Designing a minibinder against pyridoxine/pyridoxamine 5'-phosphate oxidase

The starting design is a 70-residue minibinder that rests its second and third helices on pyridoxine/pyridoxamine 5'-phosphate oxidase from Bacteroidota.

Target sequence: MKNIADLRKEYTKGALEPNLLGDTPLPVFSSWFSQALESEVLEVNAMILSSVNALGRPSSRVVLLKDITENGIIFYTNYQSRKGLELESNPFVSVVFYWAELERQVRMEGQVRKVSEADSDAYFYSRPRISQAGAVVSNQSRVIPDRQALDDKMDTLMTDTSIKIQRPNHWGGYEIVVDRVEFWQGRPGRVHDRALYEKEDGAWIKSRLSP

Starting design: QRRFRVDAELKRRIREVIAQAGHVNHDILRFKIKELIKEANKDNPDLYFVSNRELFEVLKEIGRERFDDD

This is the structural model for those sequences.
């Protein structure tokens, strides 16, 4: 069995040198994500998603990373939730991964686009029945008289397995197509390393940011 | 190329990852399985080609087996 504490120490010892990172950011992010998985970072796939509504006001919440693609990252949501409605009116987002155990952050910016219906189906039906039922129950009620009505609908779906649960039309995935990614590595002495990737005219430009 | 990408040996190793992981959420489990596939392919990148849809189907099948016992 690997010694996780030694792995964490090794990951936080090195300088973050932009010259030693790859030319594009998503393979670098995949590598950092793998290291976080290996180090048992708590809630490794949690990210703070910030969106901007039609009036220009930002809001944030935690969402869960579900996949890394060649263009960005994917999460799933109810398109008719408050978050979903905000993203429909303004697709620009930012996300932050914070891996405190490794003294690391990853910051991304980009625009959302809906994933295909086929991809949303594949993910939805891969989930346990209780999760599928939860997505249906929350989607069917906008005005709910009490918790008991939710509990009753859930019990019906879970008890009567002859009911085929279908993916709601407004439950699905967004891909965040990234155009700016920053890697942040904490160091002893408060001089932290920051590597920035920005997409310009279809090409990634790599630089080091001053703290 | 459309061939059998997930063979019995890969499924066996996936079940070992699931058994060792215990009560982790499905997202973390899925990412751990992706790491398993990457490691298995390090010397031969074409050894296992598993699409996201195929991975989801394998996880659905294995999850059905585990949940029916729980």
């Amino acid at each position: 069995m690997k010694n996780i504490a030694d792995l964490r120490k090794e990951y936080t010892k090195g300088a973050l040198e932009p010259n030693l990172l790859g030319d594009t950011p998503l393979p670098v992010f995949s590598s950092w994500f793998s290291q976080a998985l290996e180090s048992e970072v708590l809630e490794v796939n949690a990210m703070i998603l910030s969106s901007v509504n039609a009036l220009g006001r930002p809001s944030s919440r935690v969402v869960l990373l579900k996949d890394i693609t060649e263009n960005g990252i994917i999460f799933y949501t109810n398109y008719q939730s408050r978050k979903g409605l905000e993203l429909e009116s303004n697709p620009f987002v930012s996300v932050v991964f914070y891996w405190a155990e490794l003294e690391r952050q990853v910051r991304m910016e980009g625009q959302v686009r809906k994933v295909s219906e086929a991809d949303s189906d594949a993910y939805f039906y891969s989930r346990p029945r209780i999760s599928q039922a939860g997505a249906v129950v929350s989607n069917q009620s906008r005005v709910i008289p009490d918790r008991q009505a939710l509990d009753d609908k859930m019990d019906t779906l879970m008890t009567d397995t002859s009911i085929k649960i279908q993916r709601p039309n407004h439950w699905g995935g967004y891909e965040i197509v990234v155009d700016r990614v920053e890697f942040w590595q904490g160091r002893p002495g408060r001089v932290h390393d920051r590597a920035l990737y920005e997409k310009e005219d279809g090409a990634w430009i790599k630089s080091r940011l001053s703290p | 190329q459309r061939r059998f990408r997930v063979d019995a040996e890969l499924k066996r190793r996936i079940r070992e990852v699931i058994a060792q992981a215990g009560h982790v959420n499905h997202d973390i489990l899925r990412f751990k399985i992706k790491e398993l596939i990457k490691e298995a392919n390090k010397d031969n990148p074409d050894l296992y080609f598993v699409s996201n849809r195929e991975l989801f189907e394998v996880l659905k099948e294995i999850g059905r087996e585990r949940f029916d016992d729980d």

On the binder's second helix, I28 and F31 lie against a patch that includes target F33 and L37, while D27 and K34 form salt bridges with target K66 and D67, respectively. On the third helix, N52 hydrogen-bonds to target D67, R53 pairs with target D119, and F56 covers target A122, Y123 and S126.

The structures and binding effects described here, however plausible, are computed predictions and not measurements. Each round makes replacements in the baseline, the best design so far.

Round 1. A variant with F to S at position 31 and F to W at position 56 is compared with the baseline, and its predicted binding is worse. F31 spans target F33, L37 and L65 through D67, a surface that serine is too small to cover, while tryptophan adds bulk beside target A122 and Y123. Either could be responsible, and the variant has no reliable pose to inspect.

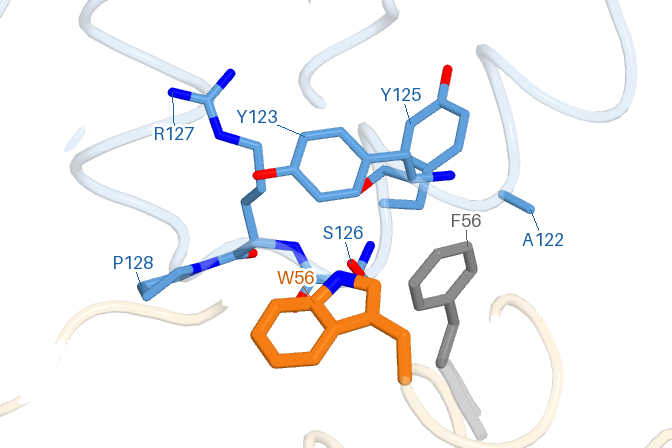
F to W at position 56, overlaid on the earlier pose near target A122, Y123 and S126, with the old side chain gray, the new one orange and target residues blue. Only one of the repeated predictions is pictured each time, with dashes for its possible hydrogen bonds; the text goes by what most predictions agree on, which may be fewer bonds.

Round 2. With F to R at position 56, the binder is expected to bind more weakly than the baseline. The model cannot place it with confidence. A charged side chain probably suits the largely nonpolar surface of target A122 and Y123 poorly.

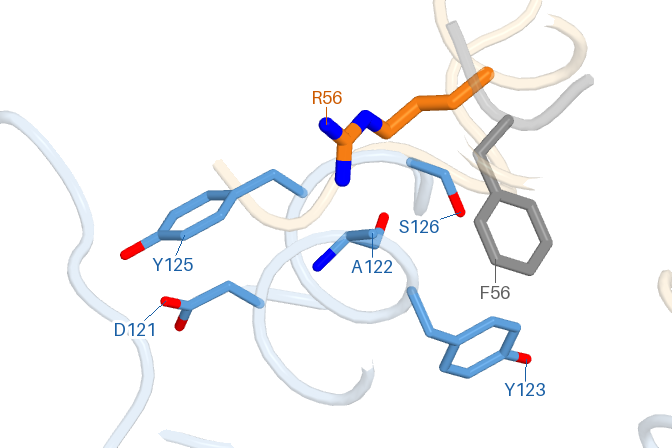
F to R at position 56, overlaid on the earlier pose near target A122, Y123 and S126.

Round 3. The replacements are D to E at position 27, R to Y at 30, F to L at 31 and K to Y at 32. Of baseline and variant, the better predicted binder is the baseline. The original D27, R30 and F31 all contact target K66, whereas K32 only grazes target L37. Much of one contact area changes at once, and no dependable pose emerges to show which change matters.

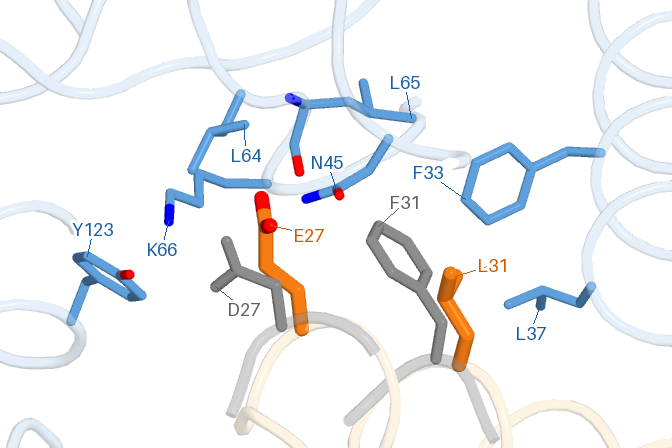
D to E at position 27 and F to L at 31, overlaid on the earlier pose near target F33, N45 and K66.

Round 4. For K to Y at position 34, the computed outcome is flat, and the baseline stays. The salt bridge to target D67 gives way to a glancing contact with target K66 and D67. This suggests that the bridge adds little net stability here, as is common when water competes for charged groups.

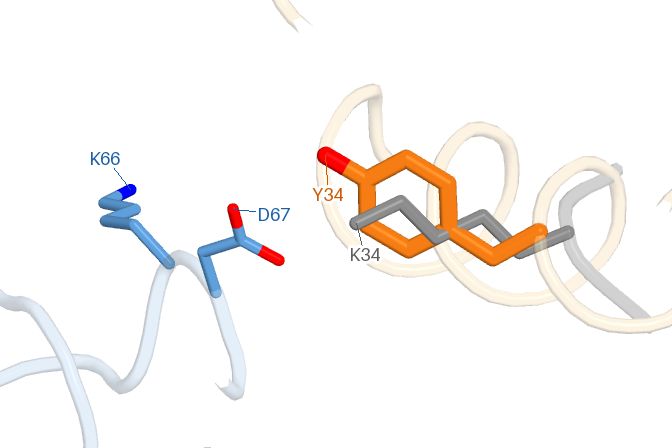
K to Y at position 34, beside target K66 and D67.

Round 5. The variant with R to F at position 30 is judged better than the baseline in predicted binding. Arginine hydrogen-bonds to the backbone of target K66, whereas phenylalanine packs against target D67. A rigid ring may cover this surface at less cost than immobilizing a long, charged chain. F30 is carried forward.

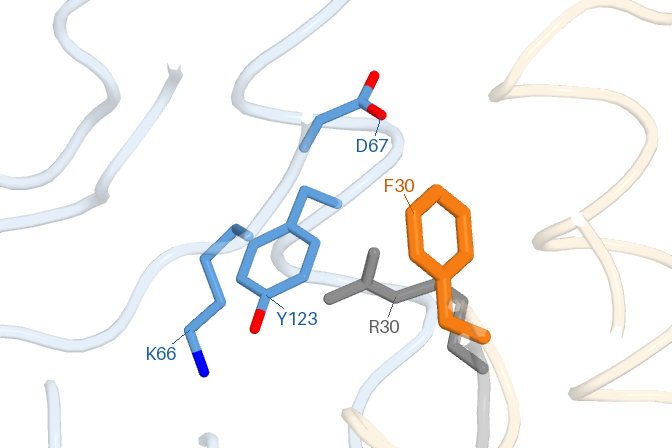
R to F at position 30, near target K66, D67 and Y123.

Round 6. After D to E at position 68, the binder is predicted to bind about as strongly as the baseline. Neither acid makes lasting contact with the target from this loop position, and the charge is unchanged. D68 stays.

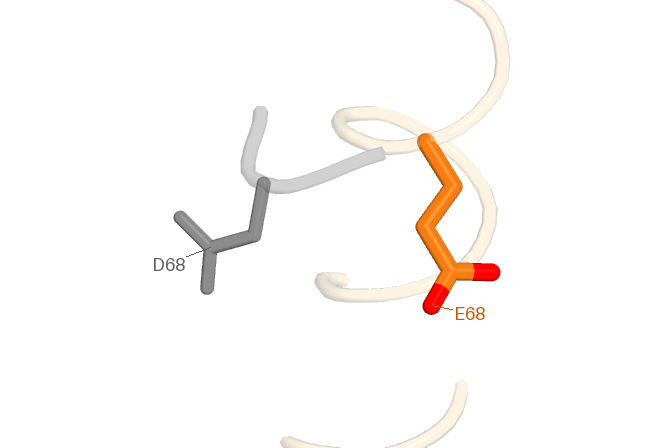
D to E at position 68, with the old binder overlaid on the new pose and no target residue close enough to draw.

Round 7. This round combines N to S at position 25, E to F at 35, L to H at 47 and F to L at 67. Of the two designs, the stronger predicted binder is the variant. E35 contacts target S34 through a hydrogen bond and packing, while F35 spreads across target S30, F33, S34 and L37. Binder F31 also gains target I68. The three loop replacements make no steady contact, so broader nonpolar packing is an attractive explanation, though F35 is not tested alone. All four enter the baseline.

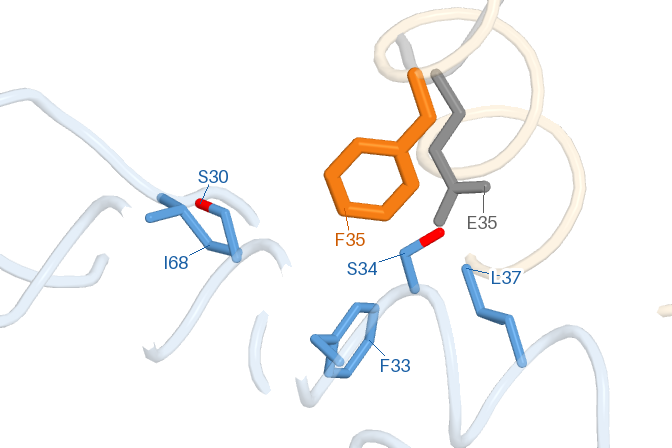
E to F at position 35, beside target S30, F33, S34 and L37.

Round 8. With F to M at position 30, F to L at 31, R to F at 53 and F to Y at 56, the computed effect on binding is neutral. M30 loses touch with the target, L31 keeps only target F33 and D67, and F53 merely brushes target A122. Y56 preserves the old ring's contacts. New interactions, including a hydrogen bond from binder N52 to target D119, may offset the losses. The baseline is kept.

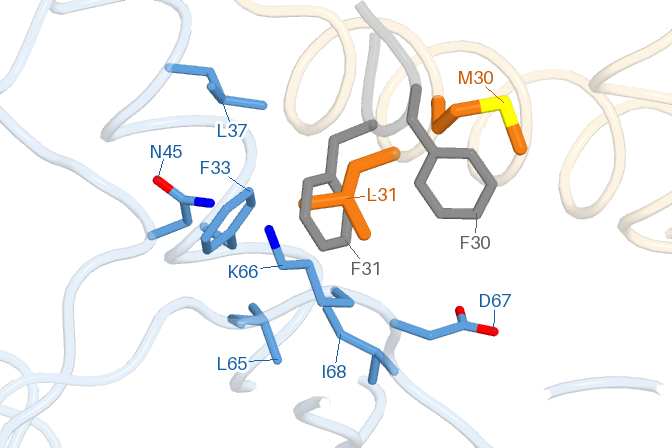
F to L at position 31 and F to M at 30, near target F33, K66 and D67.

Round 9. The pairing of K to I at position 34 with F to Q at 56 is assessed, and its predicted binding falls below the baseline's. I34 gives up the salt bridge, and Q56 retains target S126 but leaves A122 and Y123. Since round 4 tolerates losing that bridge, the polar replacement at 56 is the likelier cause, although the two are not separated.

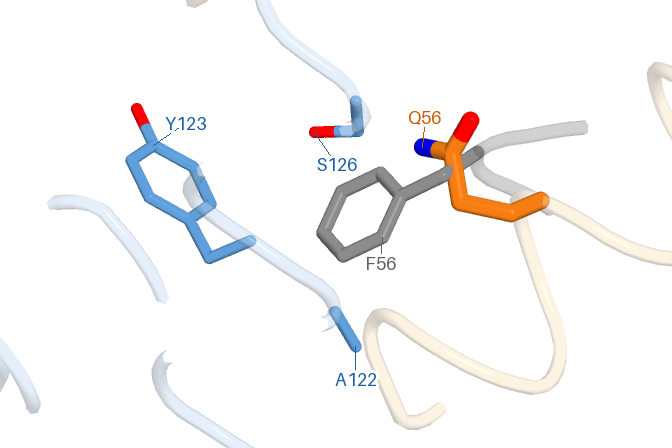
F to Q at position 56, beside target A122, Y123 and S126.

Round 10. Here the replacements are D to E at position 27, F to L at 30, N to R at 52 and F to L at 56. This binder is expected to bind far more weakly than the baseline. E27 keeps the salt bridge to target K66 but loses the hydrogen bond to target N45. L30 shifts to target Y123, R52 pairs with target D67, and L56 keeps the old partners. These reasonable-looking contacts do not explain so large a drop.

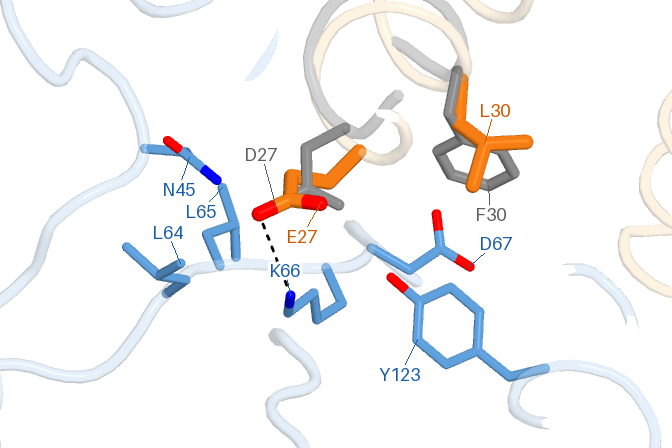
D to E at position 27 and F to L at 30, near target N45, K66, D67 and Y123.

Round 11. Set a variant with D to Y at position 27, K to R at 34, F to M at 35 and F to D at 56 against the baseline, and the better predicted binder is the baseline, by far. No trustworthy pose is found. Y27 cannot form a salt bridge with target K66, M35 lacks the ring that covers target F33 and L37, and D56 brings charge to a nonpolar contact. Any of these may contribute.

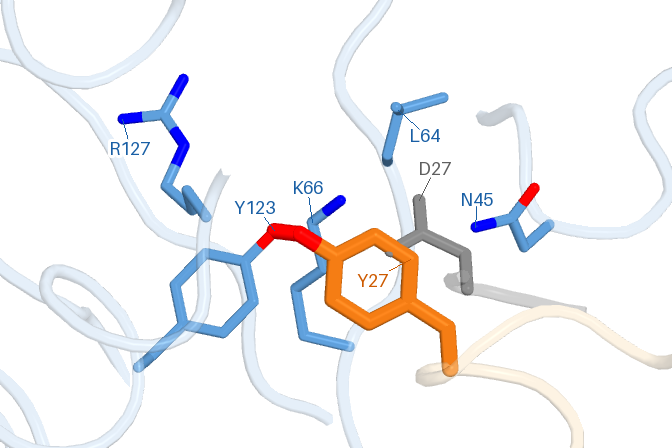
D to Y at position 27, near target N45, K66 and Y123.

Round 12. For N to K at position 52 with F to N at 56, the computed outcome is negative for binding. K52 trades the hydrogen bond to target D67 for packing on target Y123, and N56 makes no lasting contact. Binder F49 gains target L26 and P27, apparently without making up the difference. Again a polar residue at 56 accompanies a loss.

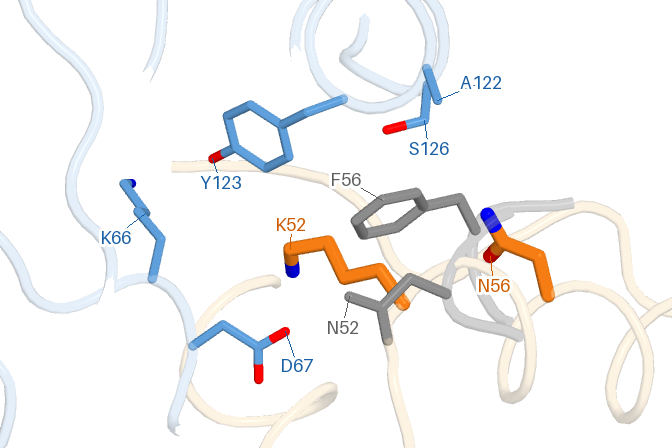
F to N at position 56 and N to K at 52, near target D67, A122 and Y123.

Round 13. A variant carrying D to E at position 27, F to I at 30, F to L at 35 and F to V at 56 is rated far worse than the baseline in predicted binding. It lengthens the acid that meets target N45 and K66 and removes three contacting rings together. Its placement is too uncertain to interpret, and no single replacement can be blamed.

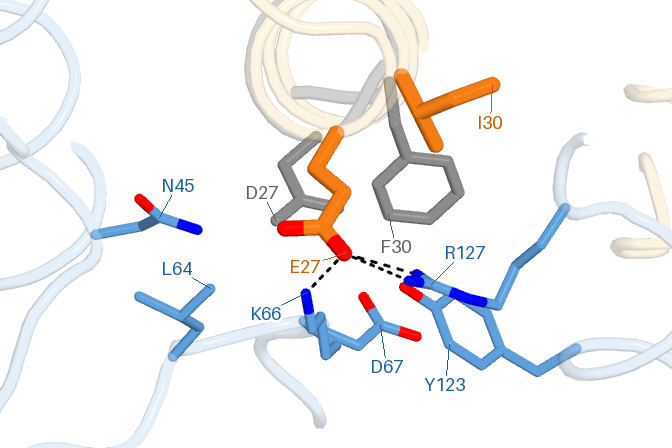
D to E at position 27 and F to I at 30, near target N45, K66 and D67.

Round 14. With H to A at position 26, the binder is modelled as binding about as well as the baseline. Histidine rests on target P128, while alanine just reaches target R127. The histidine contact appears dispensable, but the baseline is unchanged.

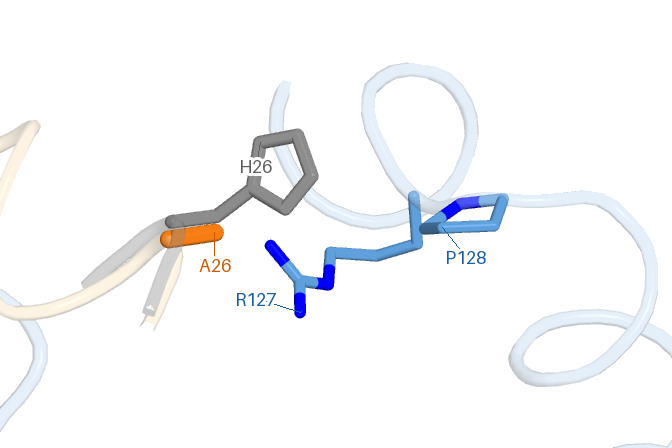
H to A at position 26, beside target R127 and P128.

Round 15. H to A at position 26 now comes with N to Q at 52, and between this variant and the baseline, the prediction prefers the variant. A26 makes no steady contact. Where N52 hydrogen-bonds to target D67, the longer Q52 packs on it and hydrogen-bonds to it, to target Y76 and to the backbone of target K66. Binder K34 and F49 also gain contacts. Because A26 alone is neutral, the glutamine probably supplies the gain through its extra reach. Both are carried forward.

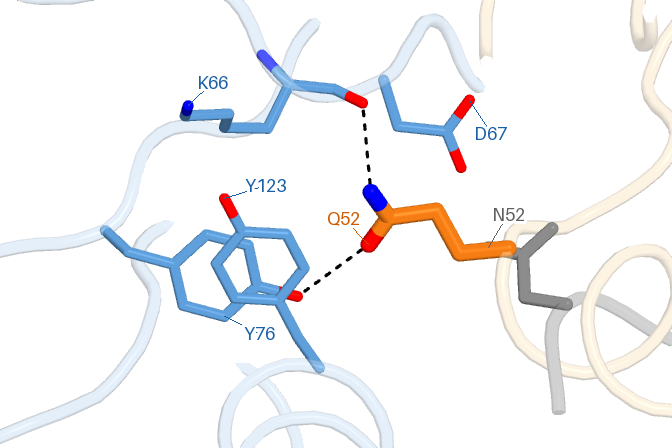
N to Q at position 52, among target K66, D67, Y76 and Y123.

Round 16. For K to E at position 34, Y to V at 48, F to H at 49 and V to A at 50, the computed result is strongly negative for binding. E34 puts a like charge next to target D67. V48 loses target P27, and A50 makes no steady contact. H49 contacts target D67 but abandons the patch of target L26, P27 and I68 through E70 that F49 covers. Repulsion and lost packing could both contribute.

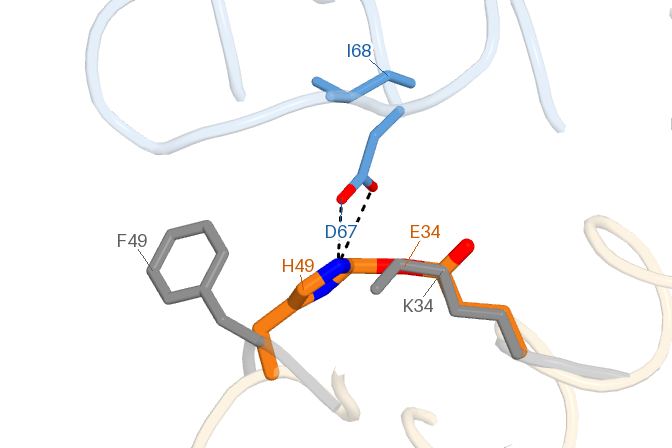
F to H at position 49 and K to E at 34, near target D67 and I68, with the old binder overlaid on the new pose.

Round 17. The variant with Q to E at position 52 is judged far worse than the baseline in predicted binding. Glutamate has nearly the shape of glutamine, but its side chain cannot donate hydrogen bonds and is negatively charged. The Q52 network disappears, and binder F49 loses target L26 and P27. Repulsion from nearby target D67 is the likely cause.

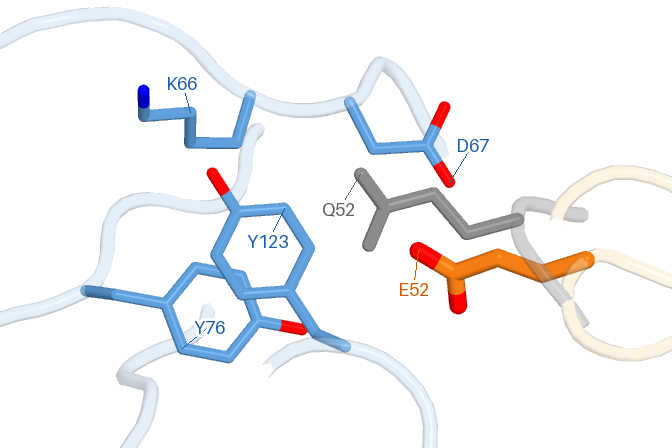
Q to E at position 52, near target K66, D67 and Y76.

Round 18. With F to V at position 56, the binder is predicted to bind more strongly than the baseline. Valine touches only target A122, while binder F30 moves from target D67 onto Y123 and S126, which F56 had covered. Binder A26 gains target P128, though K34 and Q52 each lose a hydrogen bond to the target backbone. The smaller nonpolar residue seems to make room for F30. V56 is kept, and its presence in round 13, where F30 is absent, shows why a group's result cannot be assigned to each member.

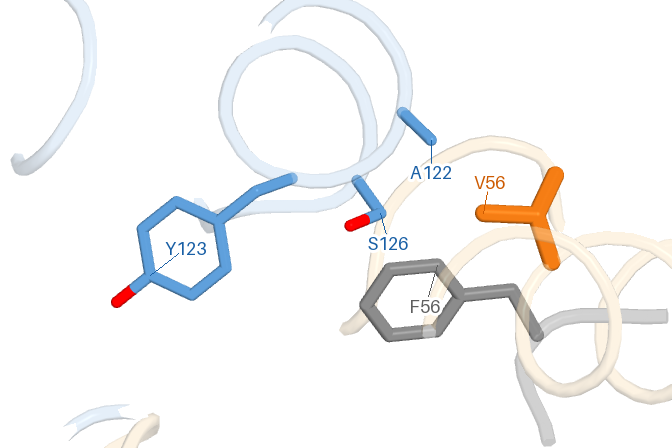
F to V at position 56, beside target A122, Y123 and S126.

The design from round 18 is the best overall, with a confidently modelled interface and far better predicted binding than the start. It carries S25, A26, F30, F35, H47, Q52, V56 and L67.

Final design: QRRFRVDAELKRRIREVIAQAGHVSADILFFKIKFLIKEANKDNPDHYFVSQRELVEVLKEIGRERLDDD

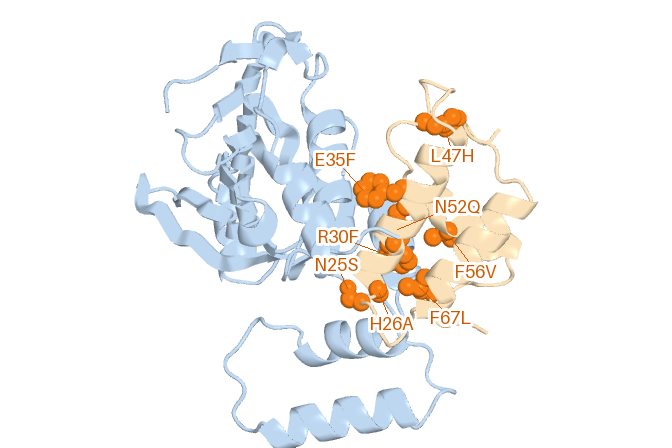
The final complex, with the target pale blue, the binder pale orange and side chains that differ from the start as orange spheres.

The predictions favor broad nonpolar coverage of this target. Binder F31 and F35 cover the area around target F33, F49 covers target L26, P27 and I68 through E70, and F30 lies on target Y123, S126 and R127. Of these rings, only F30 is supported by a single replacement, and round 8 shows that it and F31 can be exchanged within a group at little predicted cost. At position 56, a small nonpolar side chain against target A122 does best when F30 is present, and variants with charged or amide side chains there all fare worse.

Among the polar positions, the predictions favor a neutral glutamine at 52, which in the final model packs on target A122 and Y123 and hydrogen-bonds to target S126. They also favor keeping D27, paired with target K66 and hydrogen-bonded to target N45 and Y123. Every variant that replaces it loses, though always with other changes. Lysine at 34 pairs with target D67, but tyrosine is tolerated. The clearest thing to avoid is negative charge beside target D67, certainly at binder position 52 in these predictions and probably at 34 as well.